Mutations in a minibinder designed against a Chitinophagaceae sigma-70 factor

The target is an RNA polymerase sigma-70 factor from Chitinophagaceae, or possibly one domain of it: MYFHEAQFNELFLSYKDKVYGFILLMVKDAVHAEELTQEVFLKLWLCRDTLQDVVNLQGYIFTIAKHKTLNHLRKVAYNEQLLKELSVHMKPVVNDVEETVIAKEYVQLLNDGLAQLSVQQRKIYEMSRQGGLTHDQIAAQLNISRNTVKNHLVKSLAFLRQYLLEHTTHASIILTFLLMA

The starting design is a 63-residue minibinder: MDLSELKKIIKSAGSKEELIIALLELAVEPAYLDVETNDEPSEETKEFVETIYEQAALILKNQ

Predicted complex (target, then binder):
Amino acid sequence: MYFHEAQFNELFLSYKDKVYGFILLMVKDAVHAEELTQEVFLKLWLCRDTLQDVVNLQGYIFTIAKHKTLNHLRKVAYNEQLLKELSVHMKPVVNDVEETVIAKEYVQLLNDGLAQLSVQQRKIYEMSRQGGLTHDQIAAQLNISRNTVKNHLVKSLAFLRQYLLEHTTHASIILTFLLMA
Amino acid sequence: MDLSELKKIIKSAGSKEELIIALLELAVEPAYLDVETNDEPSEETKEFVETIYEQAALILKNQ
């Protein structure tokens, strides 16, 4: 009666449109986005007794939404429905000349971002990305812990992602970084 | 998600479907980060999502 009914209705009204908008952005199909949104709130209702213990309620709600979205996208990737949805909503395809220009800008922006990393962060990034070394191999060569290597890589990649987001209007450069990373 | 792990998956992908799934997962993470702390994805994130979908369409058309 207490938290479970009135508080859940307030939570639903506060988040339903935000959750739907997030899912629709990714799924592109309103019928499936509505179904997935209902599944998110069904899960929240079923675990409502634990919601008052959640420190970051918004983060928790969107973690559920993220997982539901990813599961849906994996299912549709193995059938022709994904191609249909992409083709209906997409602008004209990028040509080879534009891809060459994007590659040049990518290299320039990546090098600029790498120059702003600390010496140790850059070295660890290059050993992992260009050298293909595992965290254990990097740790052994630099005489540092595996956790230190992991923490440096996480920070470096987060910085480079943010740097690219701030310094380019071409989202394909960001995609290139993530695919080449 | 560890970018090294994602890169290995993309490089070792045996099919276009596996590559497309990896691209779509890349799109979901920035959108999630925006809504975790804000009310909606930024315009930059929306553009990023559209670009990833364009790349996925290119992969599917080039079969």
């Amino acid at each position: 009666m207490y938290f479970h009914e009135a508080q859940f209705n307030e939570l639903f009204l506060s988040y339903k449109d935000k959750v739907y908008g997030f899912i629709l952005l990714m799924v592109k199909d309103a019928v499936h986005a509505e179904e997935l949104t209902q599944e998110v709130f069904l899960k929240l209702w079923l675990c409502r007794d634990t919601l008052q213990d959640v420190v970051n309620l918004q983060g928790y709600i969107f973690t559920i939404a993220k997982h539901k979205t990813l599961n849906h996208l994996r299912k549709v990737a193995y059938n022709e429905q994904l191609l249909k949805e992409l083709s209906v909503h997409m602008k004209p395809v990028v040509n080879d000349v534009e891809e060459t220009v994007i590659a040049k800008e990518y290299v320039q922006l990546l090098n600029d971002g790498l120059a702003q990393l600390s010496v140790q962060q850059r070295k660890i990034y290059e050993m992992s990305r260009q050298g293909g070394l595992t965290h254990d191999q990097i740790a052994a060569q630099l005489n540092i812990s595996r956790n230190t290597v992991k923490n440096h890589l996480v920070k470096s990649l987060a910085f480079l992602r943010q740097y690219l987001l701030e310094h380019t209007t071409h989202a394909s450069i960001i995609l290139t970084f993530l695919l080449m990373a | 998600m560890d970018l090294s792990e994602l890169k290995k998956i993309i490089k070792s992908a045996g099919s276009k479907e596996e590559l497309i799934i990896a691209l779509l997962e890349l799109a979901v993470e920035p959108a999630y980060l925006d809504v975790e702390t804000n009310d909606e994805p930024s315009e930059e994130t929306k553009e990023f999502v559209e670009t990833i979908y364009e790349q996925a369409a290119l992969i599917l058309k080039n079969q």

The site is mostly helical. Binder helix 2 runs from target Y78, past the basic R74 and K66, to the aromatic pair F22 and F62. The following binder loop reaches target K18 and L25, and helix 3 lies against target L25, M26, L83, M90 and L175. All structures and binding effects here are computed estimates that only experiments could confirm.

The first mutant changes the binder's L to V at position 26, a helix 2 residue with no consistent target contact. It is predicted to bind about as well as the start, which remains the template, the best design so far. Valine also makes no lasting contact, which probably explains the tolerance, although binder L19 and E36 gain contacts with target L178 and Q58.

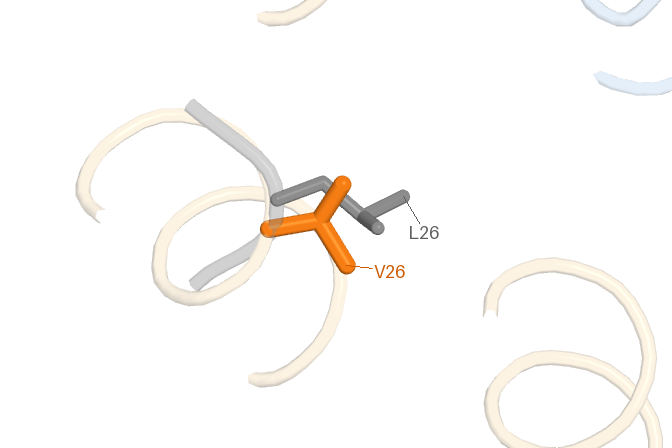
L to V at position 26, with the old side chain gray and the new one orange; target residues, blue in other close-ups, are too distant to appear. Each close-up shows one of several predicted models, with close polar atoms joined by dashes; the description keeps to bonds found in a majority of the models.

Next, A to S at position 31 accompanies L to M at position 60, replacing residues that rest on target F22 and L83, respectively. This mutant is a poorer predicted binder and is dropped. It has no reliable modelled placement. A hydroxyl may suit the aromatic surface less than a methyl, but the two effects cannot be separated.

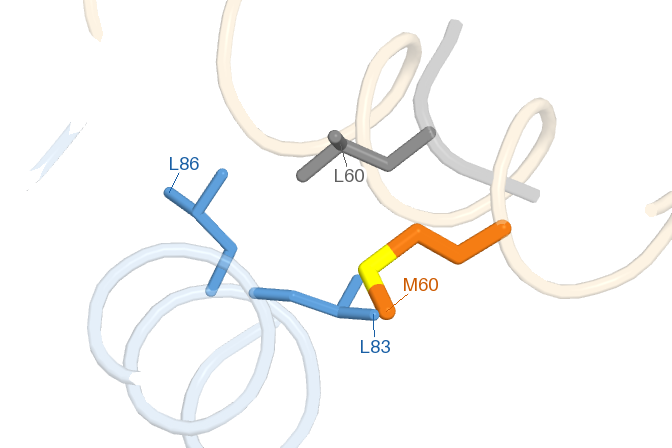
L to M at position 60, overlaid on the template's pose beside target L83 and L86.

Another mutant combines K to P at position 16, E to R at position 17, Y to F at position 32 and E to S at position 54. Binder K16 has no stable partner, while E17 touches target Y78 and E54 touches target M90. Binder Y32 sits among target F22, F62, T63 and K66, hydrogen-bonding to T63.

The combination is predicted to bind better and becomes the template. Binder R17 forms a salt bridge with target E80 and a hydrogen bond to the A77 backbone, and binder S54 bonds to the backbone of target K91. Binder F32 keeps the ring's packing without the hydrogen bond, and P16 stays out of contact. A positive charge near target E80 plausibly helps, though no mutation is isolated.

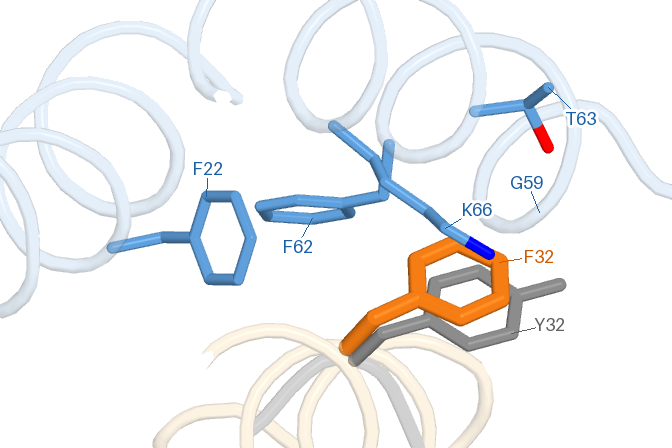
Y to F at position 32, among target F22, G59, F62, T63 and K66.

This template receives L to V at position 3, E to A at position 25, A to L at position 27 and S to P at position 54. In that order, the old residues touch target T169, pair with R74 while lying on L70, graze M26 and bond to K91. Predicted binding is far worse, so the template stands. No dependable pose emerges; the removed salt bridge and a proline within helix 3 are both possible causes.

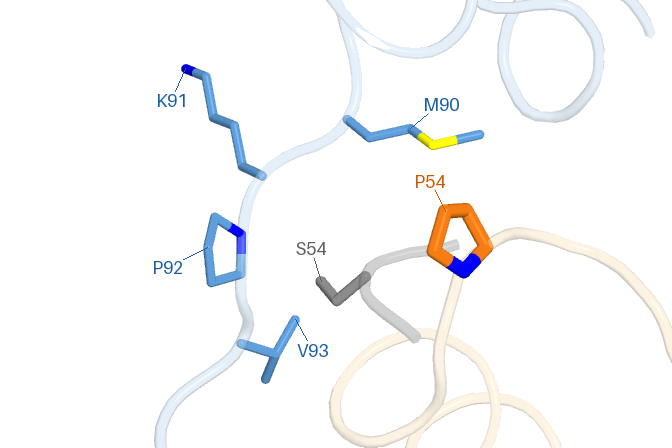
S to P at position 54, overlaid on the template's pose near target M90, K91, P92 and V93.

The next set is E to D at position 25, E to D at position 36, L to I at position 58 and L to M at position 60. Binder E25 engages target L70 and R74, E36 skims the area around target Q58, and the leucines meet target L179 and L83. The result, a much poorer predicted binder with an uncertain placement, is discarded. Aspartate may be too short to reach target R74, but any of these changes could contribute.

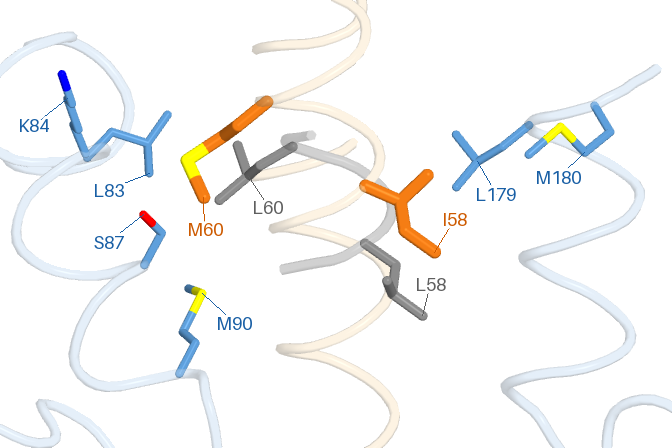
L to M at position 60 and L to I at position 58, with nearby target residues including L83, S87 and L179.

V to I at position 35 enlarges a residue that sits against target F22 and F62 and hydrogen-bonds through its backbone to Q58. The mutant is predicted to bind worse and is not kept. Its pose is unresolved, but the aromatic pair may leave little room for an extra carbon.

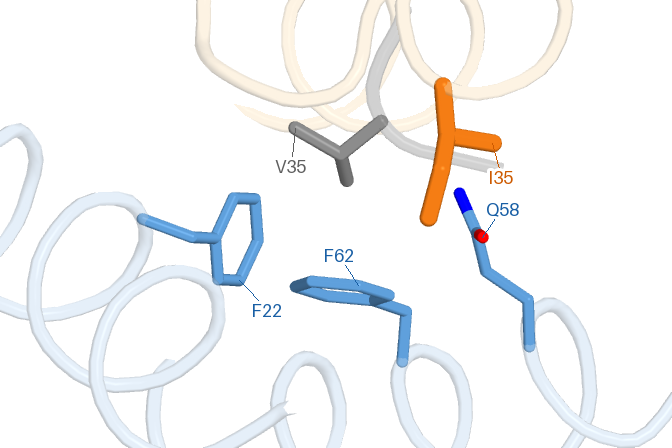
V to I at position 35, overlaid on the template's pose with target F22, Q58 and F62.

In the binder loop, D to E at position 39 lengthens a residue salt-bridged to target K18. This gives a better predicted binder and a new template. Glutamate keeps the bridge and also touches target Q58, while binder N38 loses its backbone bond to that residue. The longer side chain may let the loop settle more comfortably.

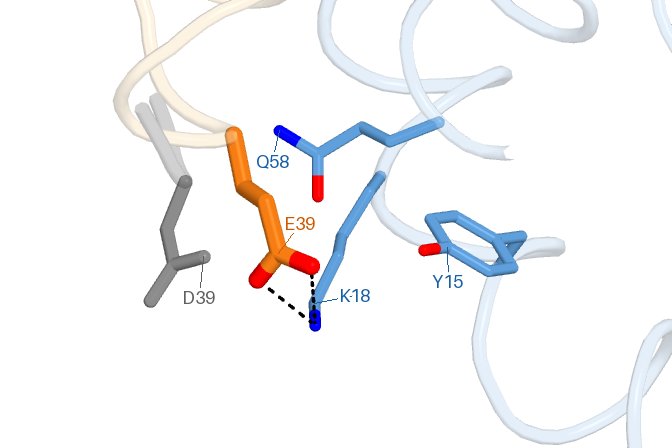
D to E at position 39, near target Y15, K18 and Q58.

With binder E39 in place, V to I at position 35 again alters the contact with target F22 and F62. It is predicted to bind far worse and is rejected. Isoleucine keeps valine's partners, but the binder shifts: its F32, E36 and E39 lose contacts with target F22, Q58 and K18, respectively. The added bulk seems to displace its neighbours.

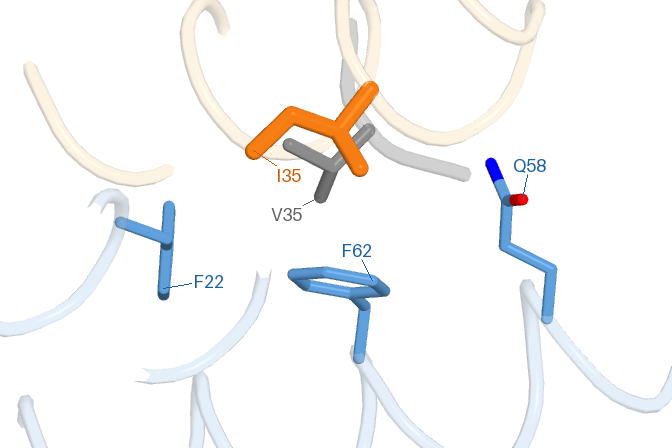
V to I at position 35, beside target F22, Q58 and F62.

A to G at position 31 removes the methyl group resting on target F22. The mutant is a far poorer predicted binder, and alanine stays. No trustworthy pose is found. Glycine probably sacrifices both packing and helix stability, and a preference for a small nonpolar side chain would also fit the earlier serine mutant.

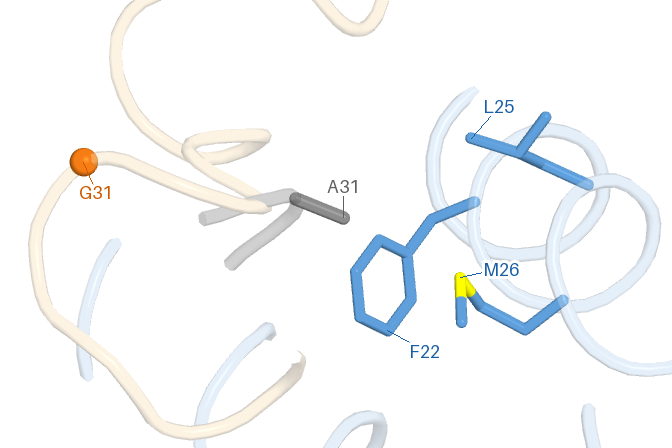
A to G at position 31, overlaid on the template's pose with target F22, L25 and M26.

M to Q at position 1 is paired with Y to E at position 53. Binder M1 only brushes target A171, whereas Y53 lies against target K28, L86 and M90 and bonds to the M26 backbone. The pair is predicted to bind much worse and is set aside. The complex cannot be modelled with confidence. Losing the well-embedded ring is the likelier cause, though it is not tested alone.

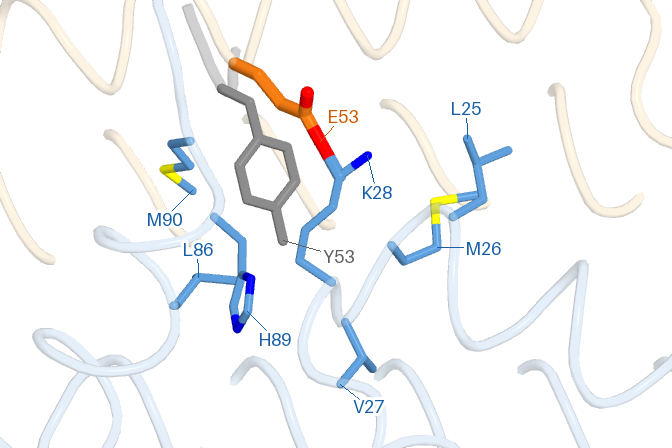
Y to E at position 53, with target residues including M26, K28, L86 and M90.

The following mutant carries E to A at position 25, A to S at position 31, E to Q at position 36 and Q to F at position 55. The first old residue contacts target L70 and R74, the second F22, the third Q58, and the fourth S172 and L175. A far poorer predicted binder results, leaving the template unchanged. With no credible pose, the cause is unclear, although binder A25 and S31 each appeared in earlier unfavorable combinations.

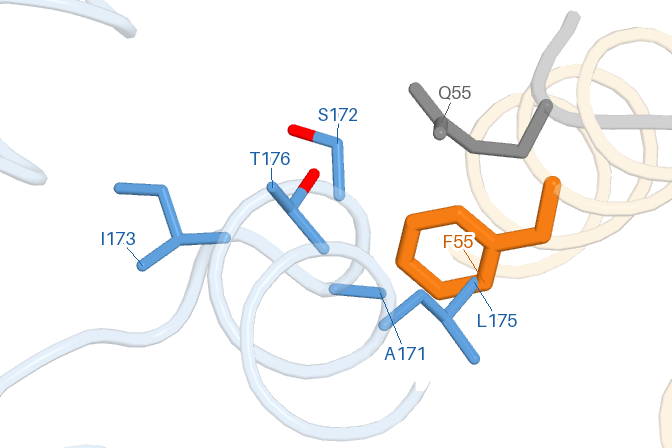
Q to F at position 55, overlaid on the template's pose near target residues including S172 and L175.

E to G at position 39 removes the side chain that touches target Q58 and pairs with K18. This mutant is predicted to bind better and takes over as template. Glycine only grazes target K18, Q58 and F62, so contacts do not explain the gain. Across aspartate, glutamate and glycine, freedom in the loop may matter more than the salt bridge.

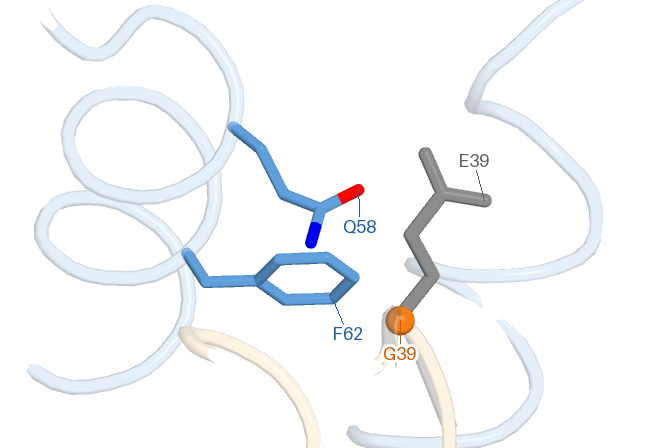
E to G at position 39, near target Q58 and F62.

On the G39 template, V to I at position 35 replaces a valine still facing target F22, F62 and Q58. It is a much poorer predicted binder, so valine remains. Isoleucine touches both rings but loses the backbone bond to target Q58, and binder A57 parts from target M90. A more flexible loop apparently does not make room.

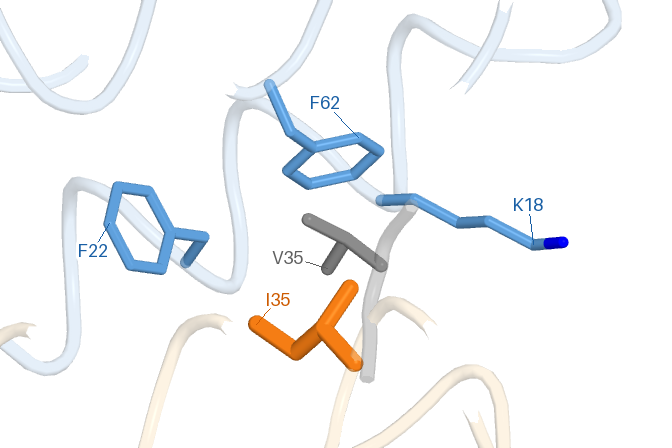
V to I at position 35, with target K18, F22 and F62.

In helix 3, A to G at position 57 and L to V at position 60 shrink residues touching target M90 and L83. Together they make a better predicted binder, which becomes the template. Binder V60 meets target L83 and S87, while G57 barely reaches target M90. Binder N62 gains target L179, and S54 loses its bond to target K91. Smaller side chains may let the helix reseat, but neither mutation can be credited alone.

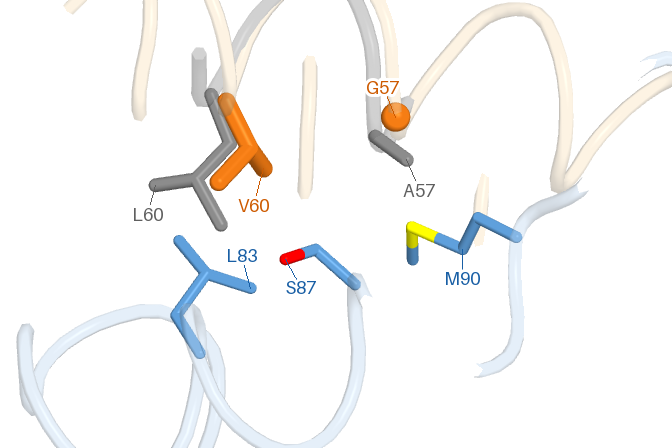
A to G at position 57 and L to V at position 60, beside target L83, S87 and M90.

L to A at position 19 then joins V to I at position 35. Binder L19 lightly touches target L175 and L178, and V35 retains its usual partners. The mutant is predicted to bind far worse and is not adopted. Isoleucine preserves the local contacts, alanine has no persistent ones, and binder L3 and K7 lose their hold on target A171, L165 and I174. Given its earlier results, isoleucine could account for much of the decline.

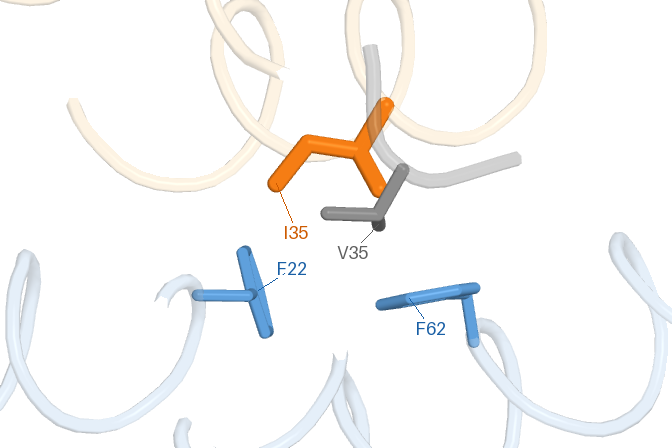
V to I at position 35 in the double mutant, with target F22 and F62.

V to I at position 35 is also made alone on this template, where valine contacts target F22, F62 and Q58. It too is a far poorer predicted binder and is dropped, so the decline does not require the mutation at position 19. Local contacts persist, while binder L24 loses target L73 and binder S54 regains target K91. These changes explain little, though crowding remains plausible.

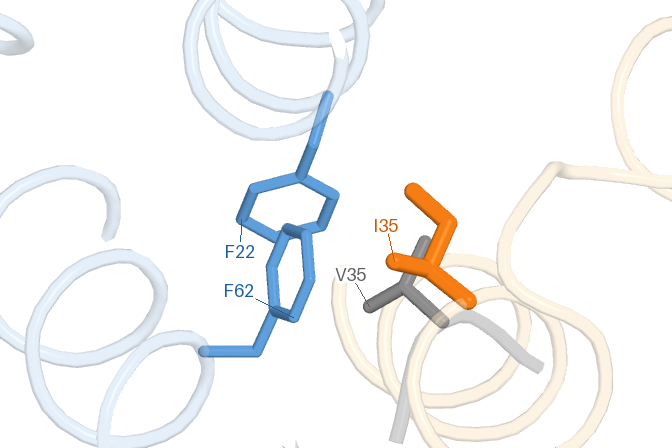
V to I at position 35 alone, with target F22 and F62.

The best design overall carries P16, R17, F32, G39, S54, G57 and V60, and is predicted to bind far better than the start: MDLSELKKIIKSAGSPRELIIALLELAVEPAFLDVETNGEPSEETKEFVETIYSQAGLIVKNQ

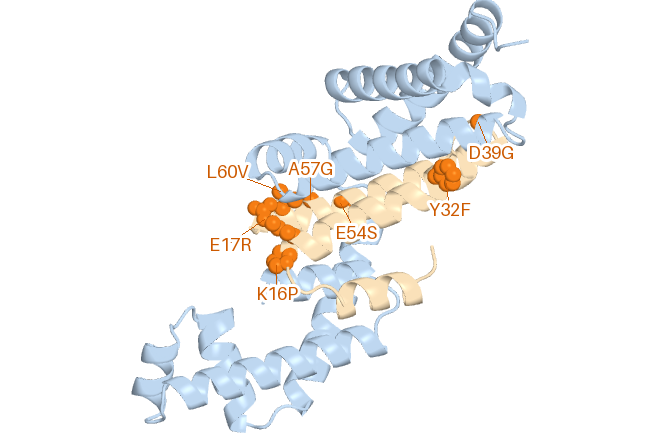
The whole final complex, with the target pale blue, the binder pale orange and side chains that differ from the start as orange spheres.

The predictions favor a closely fitted nonpolar face against target F22 and F62, with alanine at binder position 31, an aromatic ring at 32 and valine at 35. Binder V28, V49 and Y53 cover target M26, with the tyrosine also bonding to its backbone. Binder glutamates 25, 29 and 50 pair with target R74, K66 and K28, and binder R17 pairs with target E80, although none of these charges is tested alone. Glycine is preferred at loop position 39, and the small G57 and V60 are favored together near target L83 and M90.

The clearest changes to avoid are isoleucine at position 35 and glycine at position 31. With less certainty, because they come only in combinations, the predictions also disfavor serine at position 31, replacing binder Y53, shortening binder E25, proline at position 54 and methionine at position 60.